# A nanobody at the surface of an ASCH domain

The target was an ASCH domain-containing protein from Betaproteobacteria, possibly a single domain of it, and the binder was a 126-residue nanobody. All structures and binding outcomes described here were computed, and none was measured. Residues are numbered sequentially along each chain, not by an antibody scheme.

Target sequence: MSWKLALPLWIRRLTLGTARYRWERVEDTPDEPAPGVIYLIGDGPEAWSAAMVCPCGCEALVSLSLIPTDRPRWKASVSPAGEISLHPSVWRKRGCRSHYSVVRGKIVWARGRARAPD

Starting nanobody: DVQLVESGGGLVQAGGSLRLSCAASGFTFRTRYMYWGRQAPGKGREWVSGINNDGADTAYASSVKGRFTISRDNAKNTLYLQMNNLKPEDTALYYCVKDRYNINIDNLRDEFADYWGQGTQVTVSS

Predicted structure:
């Protein structure tokens, strides 16, 4: 199935922006990261980064530091139903410059060009 | 097995230019953040530049910003560093680096760098 490779950007963004994201715990950055999955990456009891294929459809692998002393830094939480959230919002300062939150598995797009949360 | 092979170093006069290459194999290059580091004689390792997986985001150490340009060609599994206006203080062994976790292009943490190339020597004469 390679239909996603041929699809226009706006279709990919609609698909990824409305998907319910799953999560997977992995030890290393995946060789073939799947769209619609948030990877929690680390080789110990705590994950050190979260990574996902950008929901805007630009194909970038977005990586977010989960390390408490980093700036910026994110927290990942999973509800009892297995729904992942990321806090704070993701705001890419370069590339596609997408700005969104991940709330219980869904992408919530920010409006405007607000300042980065940290 | 992961291999990172740097090339393009050499002896150059101050003000000159060099282009470094790093051929990568043994992993999926297009999903990894990549970095250039360097080690001058008698000094510790220094992060020089980083680039995200598709090349849209780049970062540079303040000492090289405006003179060096990092880039990549994912079809050729190759990382590049264009170095312009070279100065004697740029003399170092330059190596490319693969991070295990893709945490941040703005720095490189030694504890998360999992593979280093052998390096290519750059010597800038005055």
């Amino acid at each position: 199935m390679s239909w996603k490779l041929a699809l226009p950007l706006w279709i990919r963004r609609l698909t990824l922006g409305t998907a319910r994201y799953r999560w997977e715990r992995v030890e290393d950055t995946p060789d073939e990261p799947a769209p619609g999955v948030i990877y929690l990456i680390g080789d110990g009891p705590e994950a050190w980064s979260a990574a996902m294929v950008c929901p805007c459809g630009c194909e970038a692998l977005v990586s977010l530091s989960l390390i408490p002393t980093d700036r910026p830094r994110w927290k990942a939480s999973v509800s009892p139903a297995g729904e992942i959230s990321l806090h704070p919002s993701v705001w890419r300062k370069r590339g596609c410059r997408s700005h969104y939150s991940v709330v219980r598995g869904k992408i919530v797009w920010a409006r405007g060009r607000a300042r980065a949360p940290d | 097995d992961v291999q990172l092979v740097e090339s393009g170093g050499g002896l150059v006069q101050a003000g000159g230019s060099l282009r470094l290459s790093c051929a990568a194999s043994g992993f999926t290059f297009r999903t990894r953040y990549m970095y250039w580091g360097r080690q001058a004689p008698g000094k510790g390792r220094e992060w020089v530049s980083g680039i995200n997986n598709d090349g849209a985001d780049t970062a540079y150490a303040s000492s090289v910003k405006g003179r060096f340009t990092i880039s990549r060609d994912n079809a050729k599994n190759t990382l590049y560093l264009q170095m312009n206006n070279l100065k004697p203080e740029d003399t170092a062994l330059y190596y490319c680096v693969k991070d295990r976790y893709n945490i941040n292009i703005d720095n490189l943490r030694d504890e998360f760098a999992d593979y280093w190339g052998q390096g290519t020597q750059v010597t800038v004469s005055s």

The starting design laid its CDR3 loop across several target strands and their adjoining loops. There Tyr101 rested against the target's Ile41 and Gly42 and hydrogen-bonded to Asp43, while Ile103 and Phe112 both met the target's Trp48 and Ile67. Arg100 formed salt bridges with the target's Asp28 and Asp43, and Arg109 formed one with its Asp70. CDR1 ran along an acidic loop of the target, and the binder's Tyr33 and Asn53 hydrogen-bonded to the target's backbone at Ser63 and Leu61, respectively.

## 1. Position 103

Compared with the starting design, the candidate with threonine in place of Ile103 was predicted to be the stronger binder. Isoleucine had touched the target's Trp48, Ser65 and Ile67. Threonine kept Trp48 and Ile67, and the binder's neighbouring Asn102 now reached the target's Ser63 with its side chain instead of its backbone. A smaller, more polar residue may have let the loop settle more comfortably on this partly polar surface. The replacement was carried forward.

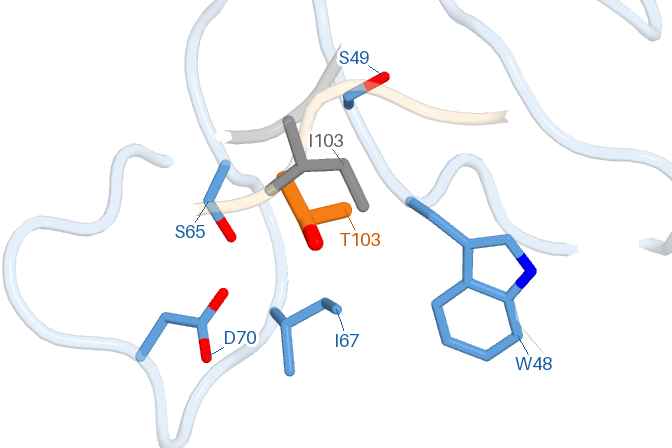
Threonine (new side chain, orange) in place of Ile103 (old side chain, gray), with the target's Trp48, Ser65 and Ile67 in blue. These views use one predicted model apiece and draw its polar contacts as dashes; some don't hold up in repeat predictions, and the text doesn't count them.

## 2. Positions 28 and 101

Here isoleucine in place of Thr28, together with leucine in place of Tyr101, sharply lowered predicted binding. Isoleucine still touched the target's Asp31 but had no hydroxyl to hydrogen-bond with it. Leucine kept tyrosine's contact with the target's Trp48 and its backbone bond to Ser49, but lost Ile41, Gly42 and the hydrogen bond to Asp43. Either replacement could have contributed, and neither was kept.

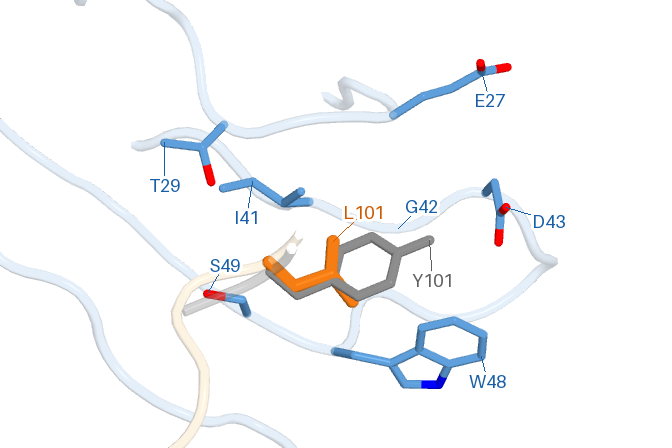
Leucine in place of Tyr101, near the target's Ile41, Gly42, Asp43 and Trp48.

## 3. Position 103

The computed verdict on tyrosine in place of Thr103 was a loss. The larger residue hydrogen-bonded to the target's Ser63, Ser65 and Asp70, but gave up contact with Trp48. Elsewhere, the binder's Tyr101 lost its backbone bond to the target's Ser49, and Asp54 lost a salt bridge to the target's Arg92. The new bonds apparently did not repay the disturbance of fitting in a ring, and threonine stayed.

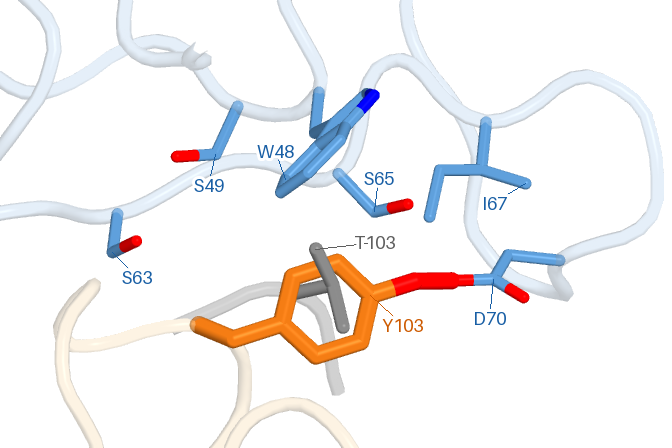
Tyrosine in place of Thr103, among the target's Trp48, Ser63, Ser65, Ile67 and Asp70.

## 4. Positions 32 and 106

With lysine in place of Arg32 and arginine in place of Asp106, the modelled interface was plausibly more stable. Lysine remained against the target's Thr29, exchanging arginine's hydrogen bond to that residue's backbone for a salt bridge with Asp31. Asp106 had only grazed the target's Arg71, and its replacement found no lasting partner, though it made the binder more positive opposite a site rich in acids. The credit could not be divided, and both replacements entered the best design so far.

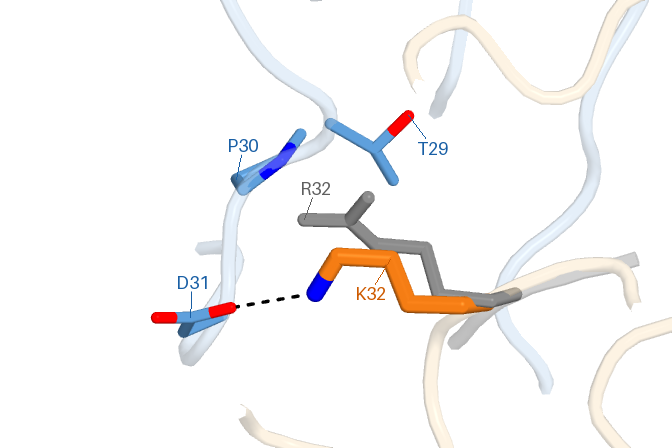
Lysine in place of Arg32, beside the target's Thr29, Pro30 and Asp31.

## 5. Position 100

Glycine in place of Arg100 was, by prediction, a large loss for binding. Arginine had formed a salt bridge with the target's Asp28 and hydrogen bonds with Glu27 and Thr29. Glycine only brushed the surface, and even the backbone bonds to Thr29 disappeared. Removing the side chain altogether may have loosened CDR3 as well as costing contacts. Arginine was retained.

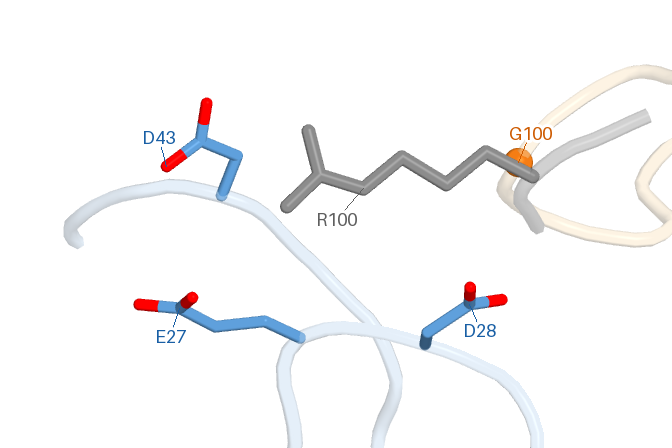
Glycine in place of Arg100, facing the target's Glu27, Asp28 and Asp43.

## 6. Positions 28 and 103

Computationally, the binder carrying serine in place of Thr28 and tyrosine in place of Thr103 bound much less favorably than the best design so far. Serine preserved the contact with the target's Asp31, whereas tyrosine again left the target's Trp48 and lay against Ser65, Ile67 and Asp70. Tyrosine had been unfavorable alone in an earlier design, making it a likely contributor, but serine's share was unknown. Both were dropped.

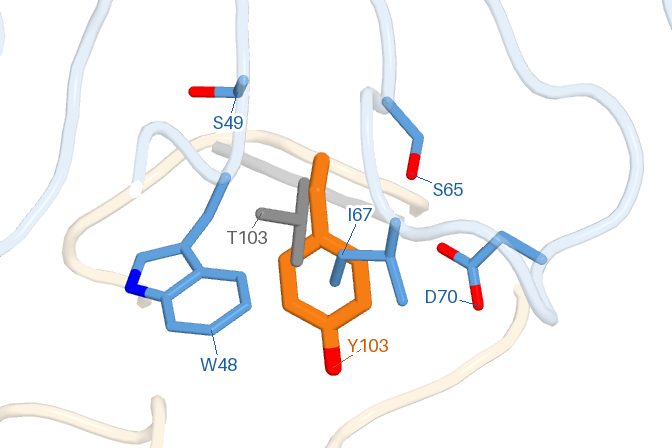
Tyrosine in place of Thr103, with the target's Trp48, Ser65, Ile67 and Asp70.

## 7. Positions 57 and 101

Against the best design so far, the candidate with glutamate in place of Asp57 and lysine in place of Tyr101 was predicted to be much the weaker binder. Glutamate came only fleetingly near the target's Lys93 and Arg94, from a position that had made no regular contact. Lysine kept only the target's Trp48 among tyrosine's partners and, despite its charge, did not pair with Asp43. The missing ring was the likelier cause, although it was not isolated. Neither replacement was kept.

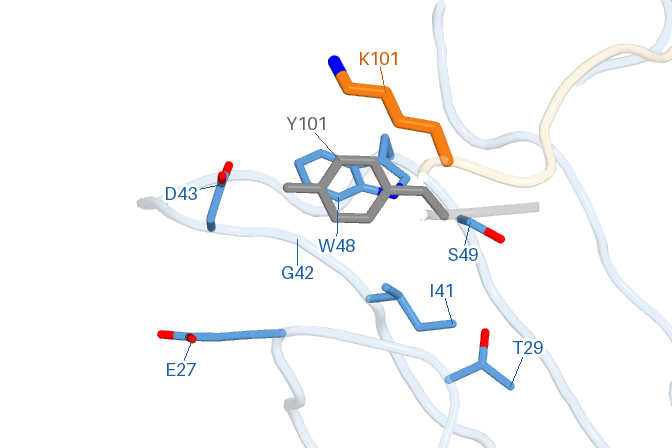
Lysine in place of Tyr101, near the target's Ile41, Asp43, Trp48 and Ser49.

## 8. Position 102

Here glutamate in place of Asn102 kept predicted binding about steady. Asparagine had touched the target's Thr29 and Ser63, hydrogen-bonding to the latter, while glutamate bonded to Thr29 instead. One polar attachment seemed able to stand in for another. With no clear gain, asparagine remained.

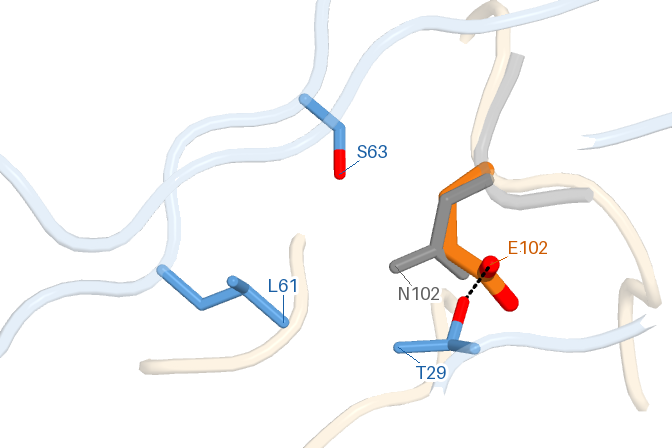
Glutamate in place of Asn102, with the target's Thr29, Leu61 and Ser63.

## 9. Position 54

For valine in place of Asp54, the prediction was a loss. Aspartate had lain loosely near the target's Ala60 and Arg92, and valine made firmer contact with Ala60. However, the aspartate had formed a salt bridge with Arg92 in an earlier model, so its charge was probably worth more than a small hydrophobic contact. Valine was not adopted.

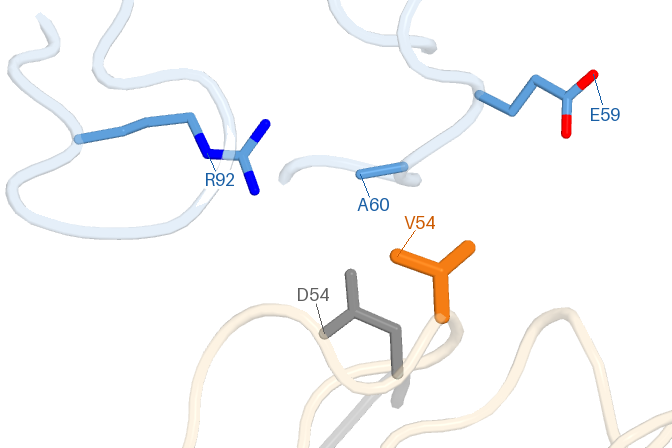
Valine in place of Asp54, near the target's Glu59, Ala60 and Arg92.

## 10. Position 101

After leucine was put in place of Tyr101, the modelled interface was plausibly less stable. Leucine again kept the target's Trp48 and Ser49 while losing Ile41, Gly42 and Asp43. Made alone, this replacement showed that a hydrophobic side chain was not sufficient. The site appeared to need the reach of the ring, its terminal hydroxyl, or both, and tyrosine stayed.

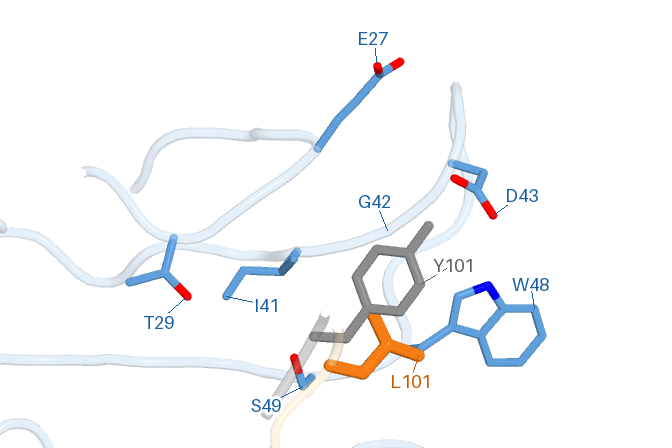
Leucine in place of Tyr101, with the target's Ile41, Gly42, Asp43, Trp48 and Ser49.

## 11. Positions 103 and 104

Tyrosine in place of Thr103, combined with lysine in place of Asn104, amounted to a large predicted loss. Both new side chains engaged the target's Asp70, tyrosine through a hydrogen bond and lysine through a salt bridge where asparagine had hydrogen-bonded. Yet position 103 once more lost the target's Trp48. Attractive polar pairs did not rescue the bulky residue, although lysine's own effect was unresolved. The pair was discarded.

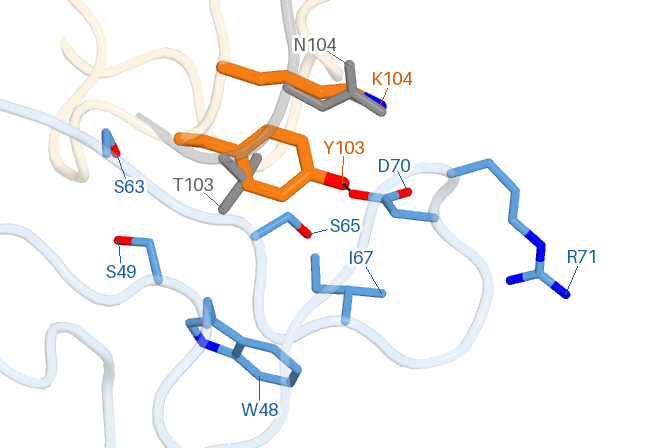
Tyrosine in place of Thr103 and lysine in place of Asn104, near the target's Trp48, Ile67, Asp70 and Arg71.

## 12. Position 99

In the computation, the binder with threonine in place of Asp99 bound more favorably than the best design so far. Neither residue had any sustained contact with the target, so direct contacts did not explain the gain. Nearby, the binder's Asn102 acquired a backbone bond to the target's Ser49, and Lys32 switched from the target's Asp31 to Asp28. Removing a negative charge may have suited the acidic site or altered the shape of CDR3. The replacement was carried forward.

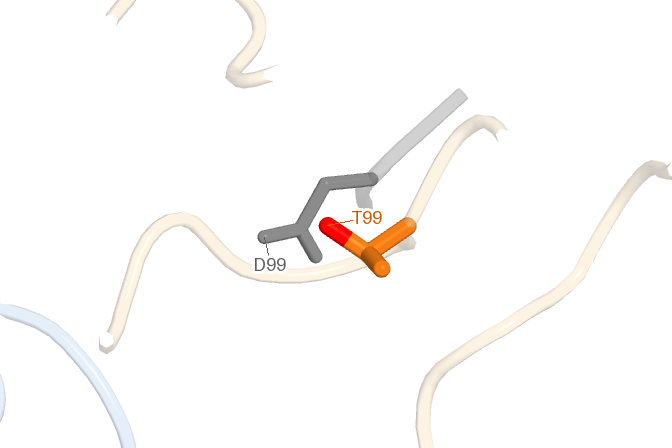
Threonine in place of Asp99, with no target residue close enough to be drawn.

## 13. Position 100

The candidate with glutamine in place of Arg100 was predicted to bind about as well as the best design so far. In this design arginine only skimmed the target's Asp28 and Asp43, and glutamine likewise skimmed Asp28. The charge therefore seemed dispensable by this stage. The earlier cost of glycine may have reflected its flexibility, or arginine's closer engagement at that time. Arginine was left in place.

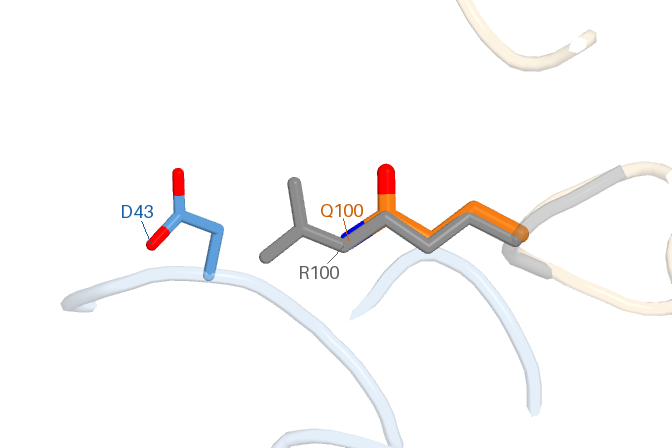
Glutamine in place of Arg100, near the target's Asp43.

## 14. Position 33

Here lysine in place of Tyr33 greatly lowered predicted binding. Lysine still touched the target's Ser63 but lost tyrosine's hydrogen bond to its backbone, and the side chain of the binder's Asn102 also let go of Ser63. A rigid ring presenting a hydroxyl probably suited this exposed strand better than a flexible, charged chain. Tyrosine was retained.

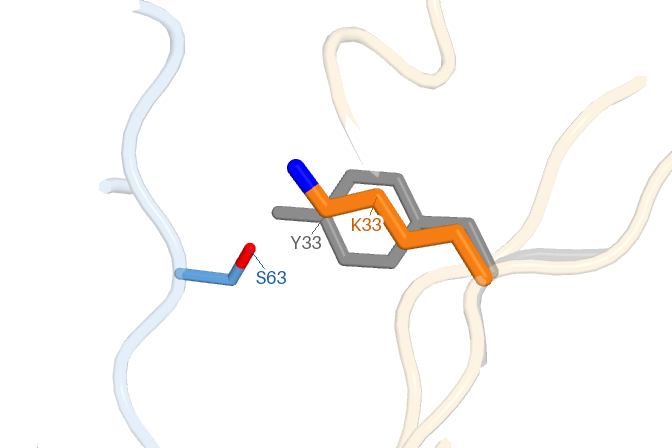
Lysine in place of Tyr33, beside the target's Ser63.

## 15. Positions 101 and 109

The computed verdict on leucine in place of Tyr101 with phenylalanine in place of Arg109 was a large loss. Leucine held only backbone bonds to the target's Trp48 and Ser49. Arginine had lain against the target's Ile67, hydrogen-bonded to Thr69 and paired with Asp70, but phenylalanine kept none of these contacts, and the nanobody moved on the target. Leucine alone had been less costly in an earlier design, suggesting that the arginine mattered too. Neither replacement was kept.

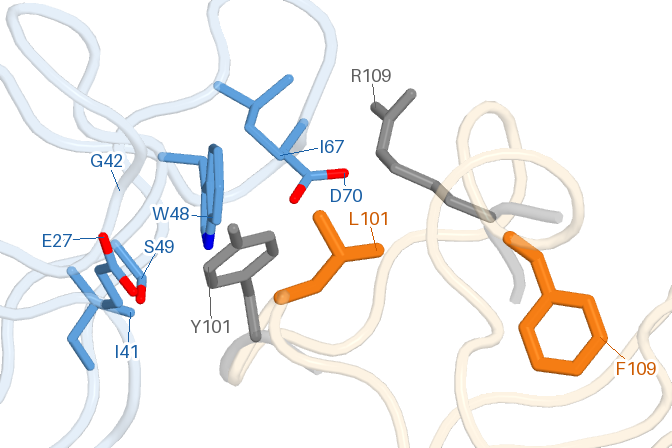
Leucine in place of Tyr101 and phenylalanine in place of Arg109, with the target's Ile41, Trp48, Ser49, Ile67 and Asp70.

## 16. Positions 56 and 107

With tyrosine in place of Ala56 and histidine in place of Asn107, the modelled interface was plausibly as stable as before. Tyrosine settled against the target's Arg94 and Gly95, where alanine had hardly reached, and histidine lost asparagine's faint contact with the target's Asp70. Added contact at the rim brought no evident benefit, unless the two effects cancelled. The best design so far was unchanged.

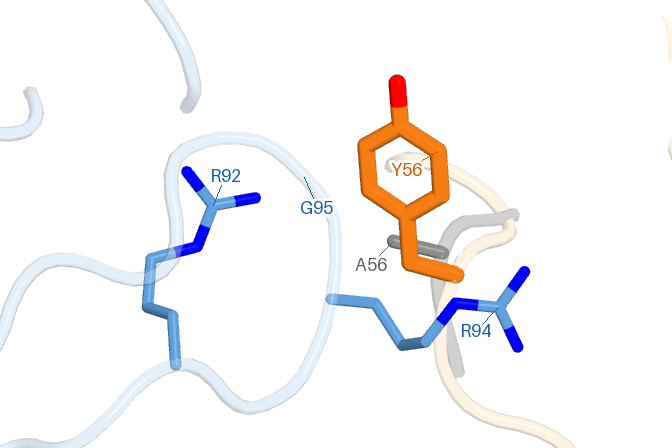
Tyrosine in place of Ala56, beside the target's Arg92, Arg94 and Gly95.

## 17. Positions 101 and 112

Arginine in place of Tyr101, together with serine in place of Phe112, came out as a large predicted loss. Arginine retained only the target's Trp48, and serine lost phenylalanine's contacts with the target's Trp48 and Ile67. The nanobody sat differently, and its Arg109 no longer bonded to the target's Thr69. Removing both rings probably undermined the hydrophobic centre of the interface, though their shares could not be separated. Both replacements were rejected.

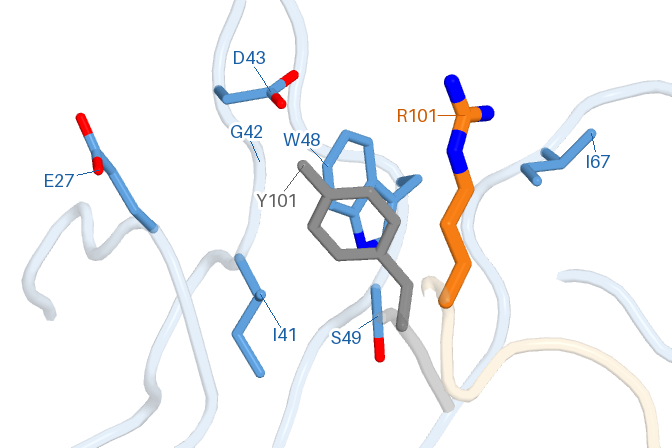
Arginine in place of Tyr101, near the target's Ile41, Asp43, Trp48 and Ile67.

## The final design and what the target favored

The best design overall was the twelfth candidate, with lysine in place of Arg32, threonine in place of Asp99, threonine in place of Ile103 and arginine in place of Asp106. It was predicted to bind far better than the starting design, and its interface was modelled with confidence.

Final nanobody: DVQLVESGGGLVQAGGSLRLSCAASGFTFRTKYMYWGRQAPGKGREWVSGINNDGADTAYASSVKGRFTISRDNAKNTLYLQMNNLKPEDTALYYCVKTRYNTNIRNLRDEFADYWGQGTQVTVSS

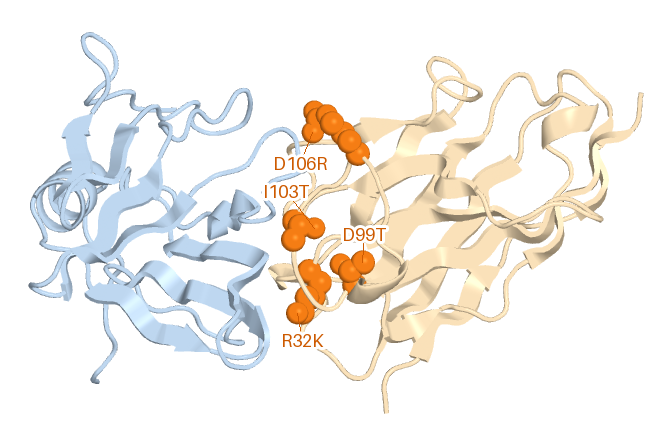
The whole final complex, with the target pale blue, the binder pale orange and the side chains that differ from the start as orange spheres.

The predictions favored two tyrosines on the binder as anchors: Tyr101, spanning the target's Ile41, Gly42 and Trp48 to reach Asp43, and Tyr33, bonded to the target's backbone at Ser63. Beside the target's Ile67 they favored a small threonine at binder position 103. Phe112 over the target's Trp48 and Ile67 and Arg109 against its Asp70 also appeared worth keeping, although each was replaced only together with Tyr101.

Around this core, the predictions favored a more positive binder with Lys32 facing the acidic loop, while retaining Asp54 opposite the target's Arg92. Glutamine at binder position 100 and glutamate at 102 were tolerated. They disfavored glycine at 100, valine at 54, a bulky ring at 103, and every tested departure from tyrosine at 33 or 101.